# A minibinder along the strand edge of pyrBI

An arginine sat at the very tip of the site, its long, positively charged side chain projecting from the start of a beta strand. That strand belonged to our target, protein pyrBI from Eubacteriales, and the sequence used here may be just one domain of it.

The target sequence: MRRITSACLLQTMRFDNLNGENPEQELEIYCKKLDMKKAAYAIEEKTVQPGGALVVKIKRQYNQYKTDGYLE

We began with a 92-residue minibinder: GPLSPRELLELEIRRSVDSAIRDITRELSRELGPLEKVEVKSVRVIATAEGGRAVLDIDIELEIVAKGRPYTVDHKVEYVNDNPALAEAAAQ

Here is the predicted structure of the unmutated complex.
Amino acid sequence: MRRITSACLLQTMRFDNLNGENPEQELEIYCKKLDMKKAAYAIEEKTVQPGGALVVKIKRQYNQYKTDGYLE
Amino acid sequence: GPLSPRELLELEIRRSVDSAIRDITRELSRELGPLEKVEVKSVRVIATAEGGRAVLDIDIELEIVAKGRPYTVDHKVEYVNDNPALAEAAAQ
């Protein structure tokens, strides 16, 4: 029988400073979505780009699978 | 004729990779909206035997597009399969 014992996602996301959006606020909104899903996450890198956009690398739990230390 | 242990492992790897891509595609679509593009950039699989079980450590690199924006995603997943023929093949 095949089963998943651990899983993780590493996502690189860009939050633009366009259309009146605040990149830090948009990141906070995304993280609250993860909290509402009860998905564990860790921010690995957070870089402010020229022009104010934010690039973030987020390690996070996927579909409630165990993360086996991926997030630490 | 019946598949060799090596052929069974190759099939299980392909099934596991396809399943992982399908699952992550579905999850990302829920979060980001319809996916306009999904490109598999790389797939790495390490198959080992552990306690009479096959262990597949899969690492998939994807580039996706949703709402005209590209995202880079690295998906790591570990599968365990109790089939002894798969464990035998993975130990080789």

Every verdict on binding came from a computed assessment of a modelled structure, and nothing was measured.

In the starting model, the binder's third strand paired with the target's strand through backbone hydrogen bonds, while its first helix lay alongside. Each candidate was built from the best design up to that point, the parent sequence, and compared with it.

## The first helix and the paired strand

The first candidate changed Ser19 to Phe and Glu31 to Lys, and it seemed, in prediction, to bind far less strongly than the parent sequence. Both positions lay in the first helix. Ser19 had only grazed target Arg2, but Glu31 had hydrogen-bonded to target Tyr30 and formed salt bridges with target Lys37 and Arg60. No reliable binding arrangement emerged, plausibly because the new lysine faced charges of its own sign.

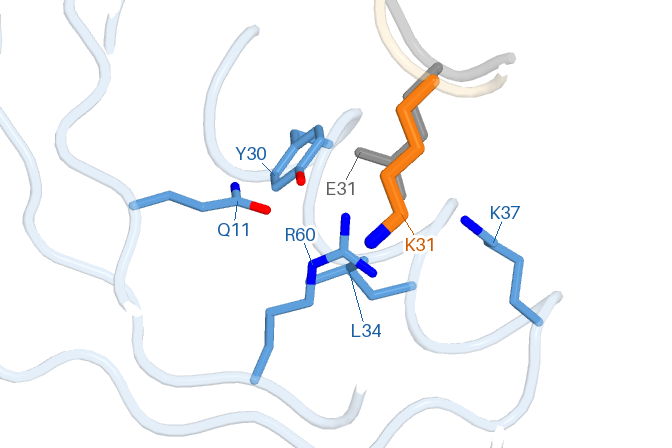
Glu31 to Lys, overlaid on the earlier pose near target Tyr30, Lys37 and Arg60, with the old side chain gray, the new one orange and target residues blue. Only one of the repeated predictions is pictured each time, with dashes for its possible hydrogen bonds; the discussion ignores those that don't recur across predictions.

Checked in silico, Asp74 to Arg with Glu78 to Leu looked like a downgrade. Both strand positions kept their backbone pairing, and Arg74 leaned against target Leu10. Leucine, however, could not replace the glutamate's side-chain hydrogen bond to target Thr5, which may have contributed to the loss.

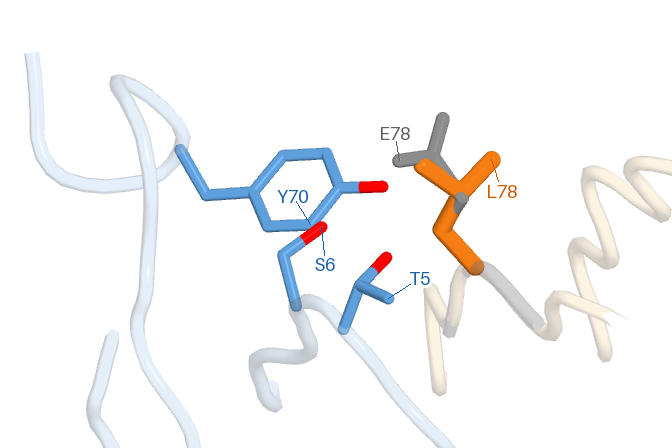
Glu78 to Leu beside target Thr5, Ser6 and Tyr70.

Against the parent sequence, Ser19 to Asp with Tyr79 to Glu won on predicted affinity by a wide margin. On the strand, Tyr79 had rested against target Arg2 and Ile4. Glu79 still lay along the arginine and added a salt bridge to it, while Asp19 supplied another from the helix. Flanking that positive charge with acids probably outweighed the losses elsewhere, including binder Glu12's bridge to the same arginine. Both substitutions were carried forward.

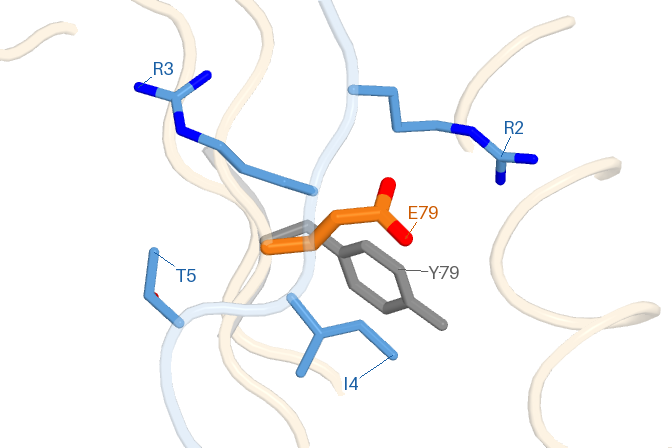
Tyr79 to Glu among target Arg2, Arg3, Ile4 and Thr5.

With Asp74 to Leu and Lys76 to His, the modelled hold was neither firmer nor looser than the new parent's. Leu74 gained contact with target Leu10, and position 76 traded the ring of target Tyr70 for target Cys8. Backbone pairing survived at both positions, suggesting that it mattered more here than the side chains did. The parent stayed.

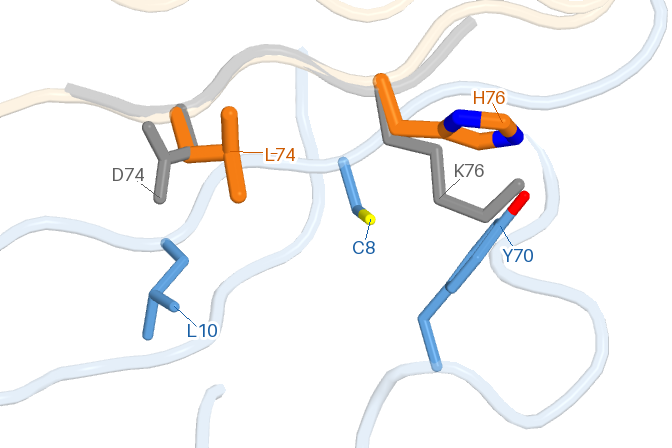
Asp74 to Leu and Lys76 to His opposite target Cys8, Leu10 and Tyr70.

Incorporating Ile24 to Val and Glu78 to Thr was predicted to boost affinity. In the helix, the smaller valine stayed against target Tyr62 but let go of target Leu9. Threonine moved the side-chain hydrogen bond from target Thr5 to Ser6 and removed a negative charge from beside target Asp68. That relief may have helped, as may threonine's liking for strands. Binder Glu12 also regained its bridge to target Arg2. Both substitutions joined the parent.

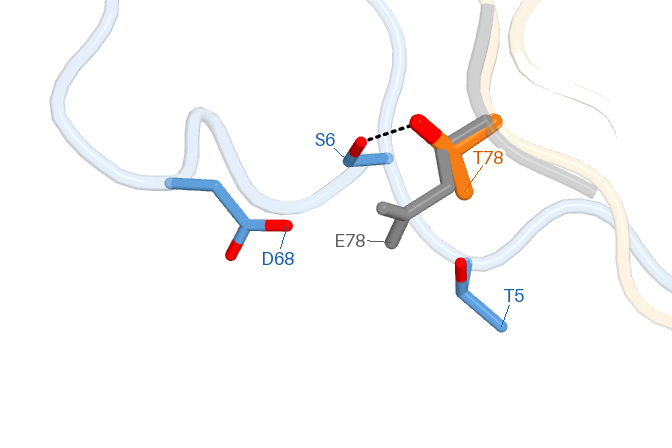
Glu78 to Thr near target Thr5, Ser6 and Asp68.

## Around target Arg2 and Tyr62

The candidate with Glu12 to Phe and His75 to Arg greatly underperformed the parent in computed binding. On the helix, Phe12 touched target Arg2 but offered it no opposite charge. On the strand, Arg75 still lay against target Leu9 and Tyr62, yet lacked the histidine's hydrogen bond to the backbone of target Cys8. Either missing polar contact could have been costly.

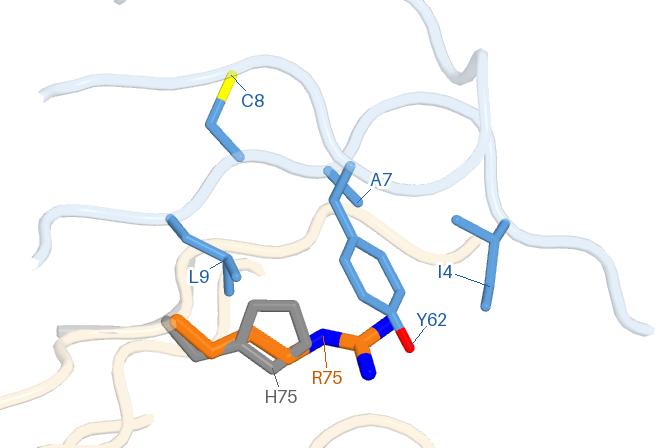
His75 to Arg amid target Cys8, Leu9 and Tyr62.

Asp23 to Lys with Glu79 to Asp appeared to bind less strongly in the model. The shorter acid at 79 kept its salt bridge to target Arg2. Lys23, in the helix, gave up hydrogen bonding to target Tyr62 and brought a positive charge near that arginine, making it the likelier cause.

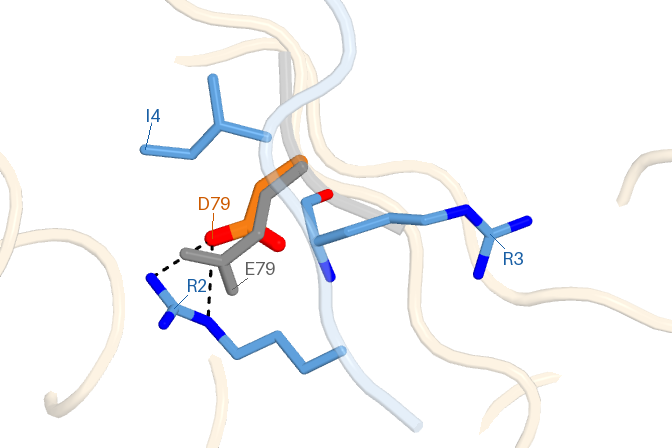
Glu79 to Asp beside target Arg2, Arg3 and Ile4.

Arg69 to Thr with Lys76 to Arg looked like a wash in silico. Arg76 preserved the backbone bond to target Cys8 and the contact with target Tyr70. Early in the strand, Thr69 surrendered salt bridges to target Asp16 and Glu21 and merely brushed target Arg14, so those bridges apparently added little. Neither substitution was kept.

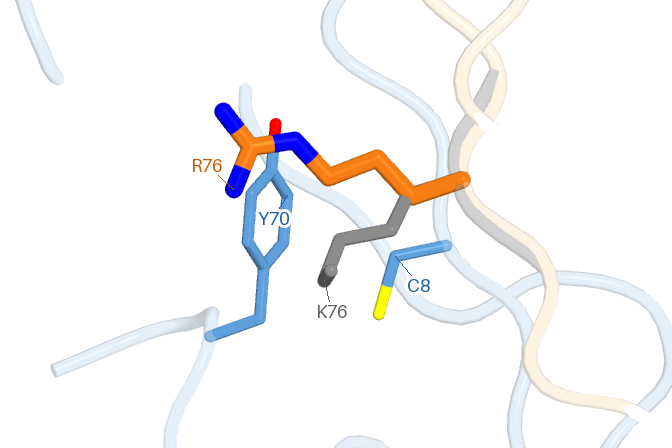
Lys76 to Arg with target Cys8 and Tyr70.

Arg15 to Ala with Val24 to Glu lost to the parent on predicted affinity. Alanine removed a helix charge from near target Arg2, but also most of the contact with it. Glu24 reached target Leu9 and made a backbone hydrogen bond to target Tyr62, replacing valine's nonpolar contact with that residue. A carboxylate may have been poorly suited to such greasy neighbours, and binder His75 also lost its bond to target Cys8.

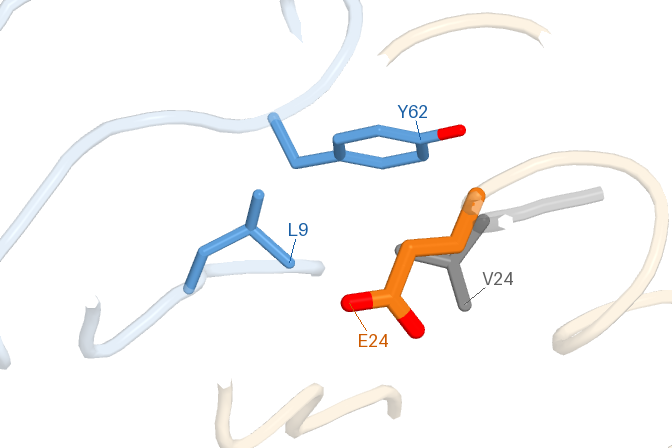
Val24 to Glu next to target Leu9 and Tyr62.

## Along the paired strand

With Thr78 to His and Glu79 to Asn, the predicted hold was far looser than the parent's. His78 kept the backbone pairing, but its side chain only touched target Ser6, where threonine had hydrogen-bonded. Neutral Asn79 remained against target Arg2 without a salt bridge. Proximity alone seemed a poor replacement for those polar interactions.

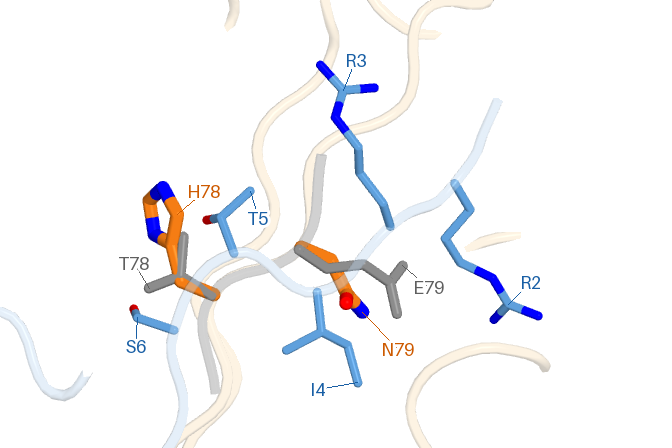
Thr78 to His and Glu79 to Asn along target Arg2 through Ser6.

Introducing Arg69 to Gln and Asp82 to Ala was expected to reduce affinity. Gln69 exchanged its salt bridges for a hydrogen bond to target Asp16. In the loop after the strand, Ala82 kept a backbone bond to target Met1 but lost the bridge to target Arg3. Since threonine had been tolerated at 69, the loop substitution seemed the more probable cause.

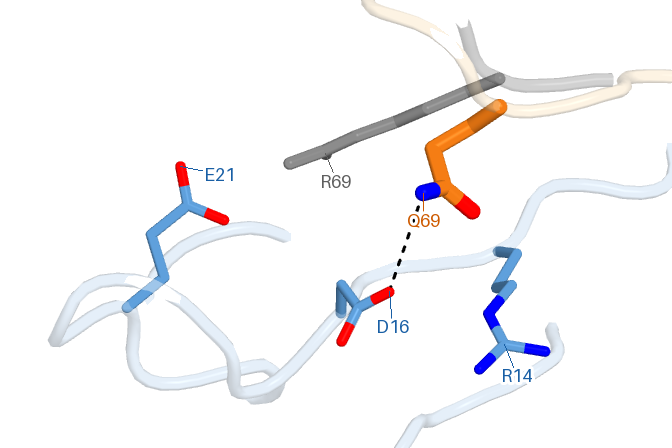
Arg69 to Gln near target Arg14, Asp16 and Glu21.

In modelled binding, His75 to Tyr with Glu79 to Tyr fell far short of the parent. Tyr75 sat against target Leu9 and Tyr62 without the hydrogen bond to target Cys8. Tyr79, the starting residue, recovered its contact with target Ile4 but forfeited the bridge to target Arg2. The large rings apparently could not compensate for the missing polar bonds.

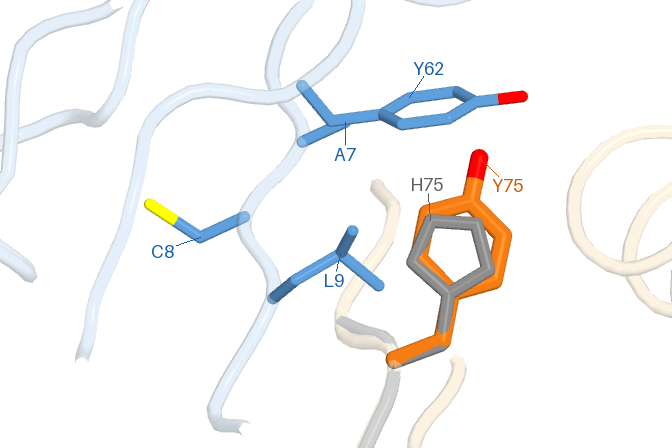
His75 to Tyr among target Ala7, Cys8, Leu9 and Tyr62.

The candidate carrying Tyr71 to Gln and Thr72 to Ile seemed, by computation, to bind more strongly than the parent. Gln71 retained tyrosine's contact with target Met13 and added a hydrogen bond to target Gln11. Ile72, beta-branched like threonine, maintained the backbone pairing with target Thr12. The new hydrogen bond offered a plausible explanation, although the two substitutions were never separated. Both were carried forward.

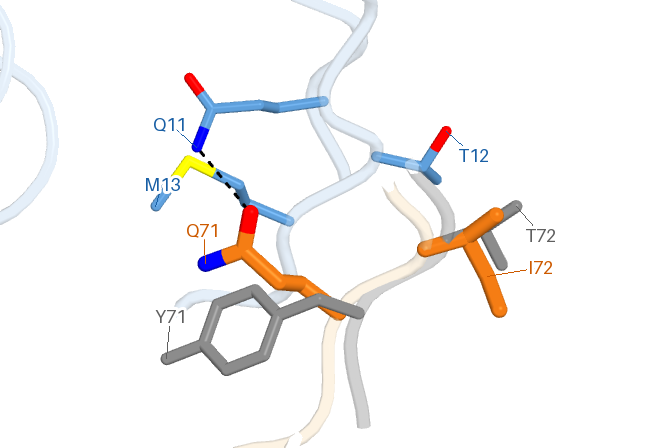
Tyr71 to Gln and Thr72 to Ile opposite target Gln11, Thr12 and Met13.

Checked in silico against this new parent, Arg69 to Lys with Asp74 to Ile came out about even. Lysine reproduced arginine's salt bridge to target Glu21. Ile74 kept the backbone pairing and nestled against target Leu10, as leucine had, again with no evident benefit. The parent was unchanged.

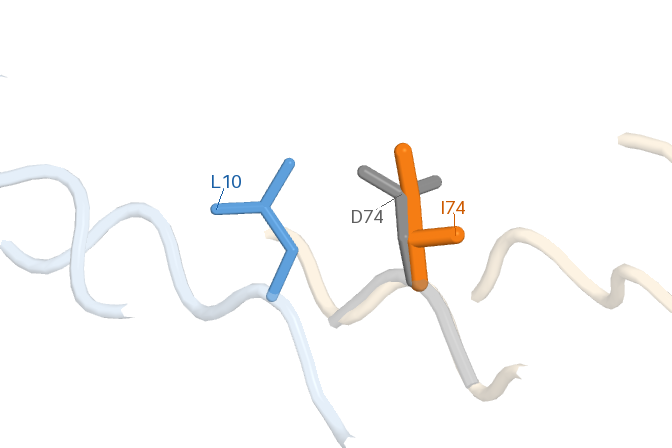
Asp74 to Ile beside target Leu10.

## The strand's end and the helix face

Leu28 to Gly with Asn81 to His lost on predicted affinity. At the strand's end, His81 turned a glancing contact with target Arg2 into a fuller one, while binder Ser16 lost its hydrogen bond to that arginine. Leu28 had only skimmed target Leu9 and Gln11, and glycine made no lasting contact. Its flexibility may also have weakened the helix.

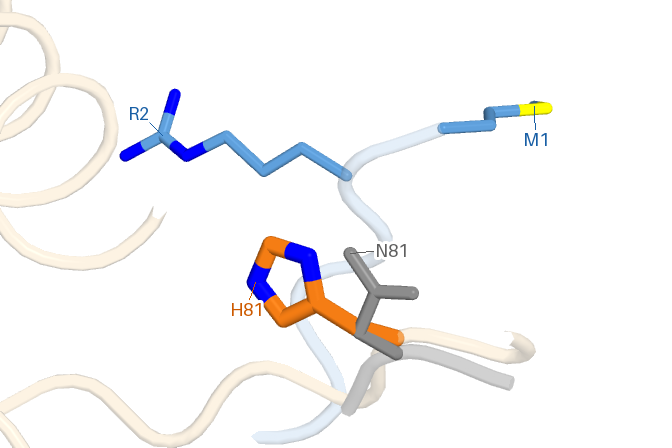
Asn81 to His near target Met1 and Arg2.

With Asn81 to Asp and Ala85 to Pro, the computed hold was about as firm as the parent's. Asp81 settled against target Arg2 without forming a salt bridge, and position 85, in the second helix, had no steady contact either way. Binder Glu79 gained contact with target Arg3 and Ile4, perhaps offsetting the lost backbone bond between binder Asp82 and target Met1. Neither substitution was retained.

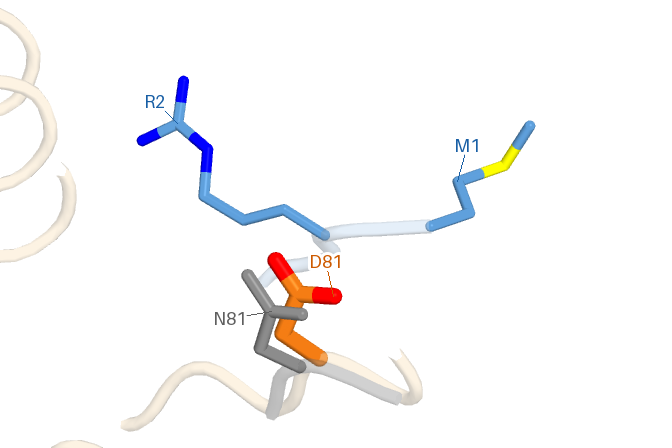
Asn81 to Asp beside target Met1 and Arg2.

Incorporating Val24 to Lys and Val80 to Lys was predicted to reduce affinity sharply, and the binder docked differently. Lys24 left target Tyr62 for a hydrogen bond to target Gln11. Val80 had paired with target Arg3, whereas Lys80 paired with target Thr5 and Ser6 and bridged to target Asp68. The strand had slipped out of register, which probably cost more than the new bridge returned.

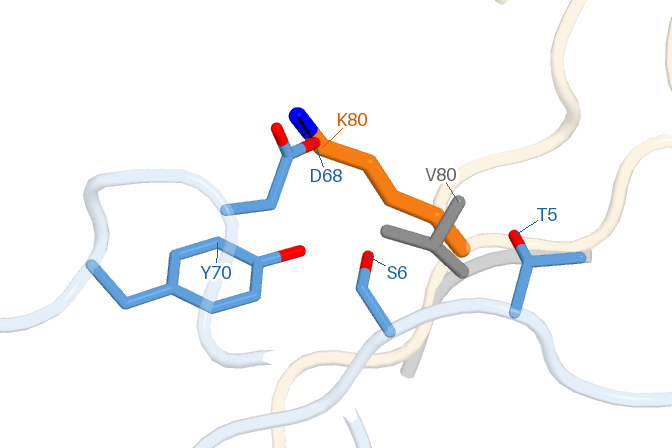
Val80 to Lys near target Thr5, Ser6, Asp68 and Tyr70, with the old binder overlaid on the new pose.

Asp23 to Glu with Glu31 to Phe greatly underperformed the parent in predicted binding. The longer Glu23 touched target Asn63 and no longer hydrogen-bonded to target Tyr62. Phe31 lay against target Ile29, Tyr30 and Lys33, abandoning the bridges to target Lys37 and Arg60. Binder Val24 also lost target Tyr62, and binder His75 its bond to target Cys8, suggesting that the disturbance had spread.

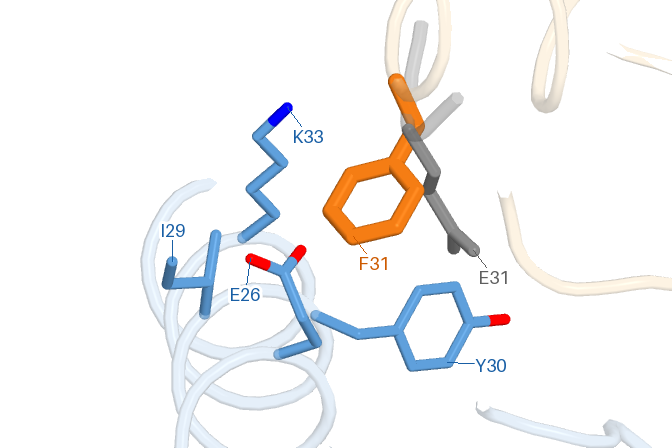
Glu31 to Phe near target Ile29, Tyr30 and Lys33, with the old binder overlaid on the new pose.

## The whole interface

The best design overall was the candidate that added Tyr71 to Gln and Thr72 to Ile, having inherited Ser19 to Asp, Tyr79 to Glu, Ile24 to Val and Glu78 to Thr. Its interface was modelled with confidence, and its predicted binding was far better than the starting design's.

Its sequence: GPLSPRELLELEIRRSVDDAIRDVTRELSRELGPLEKVEVKSVRVIATAEGGRAVLDIDIELEIVAKGRPQIVDHKVTEVNDNPALAEAAAQ

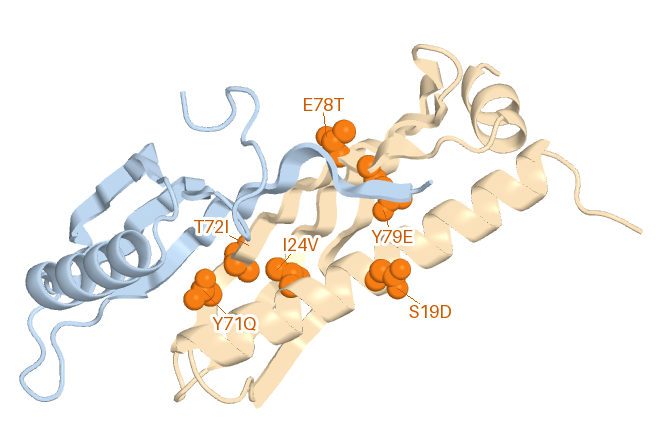
The final complex, with the target pale blue, the binder pale orange and side chains that differ from the start as orange spheres.

So what did this target want? Because substitutions came in pairs, each position's role remained an inference. The predictions favored a binder strand held in register from target Thr12 to Met1, with acids at binder positions 19 and 79 flanking target Arg2. Along that strand they favored side chains with specific hydrogen-bond partners: Gln71 for target Gln11, His75 for the backbone of target Cys8, and a small, neutral Thr78 for target Ser6. On the helix, they favored Asp23 and a compact, nonpolar residue at 24 against target Tyr62, with an acid at 31 facing target Lys37 and Arg60.

Binder positions 69, 74 and 76 seemed more forgiving. The predictions argued against lysine at binder positions 23, 24, 31 or 80, glycine at 28 and alanine at 82, and above all against trading the polar contacts at 31, 75 and 79 for bulk.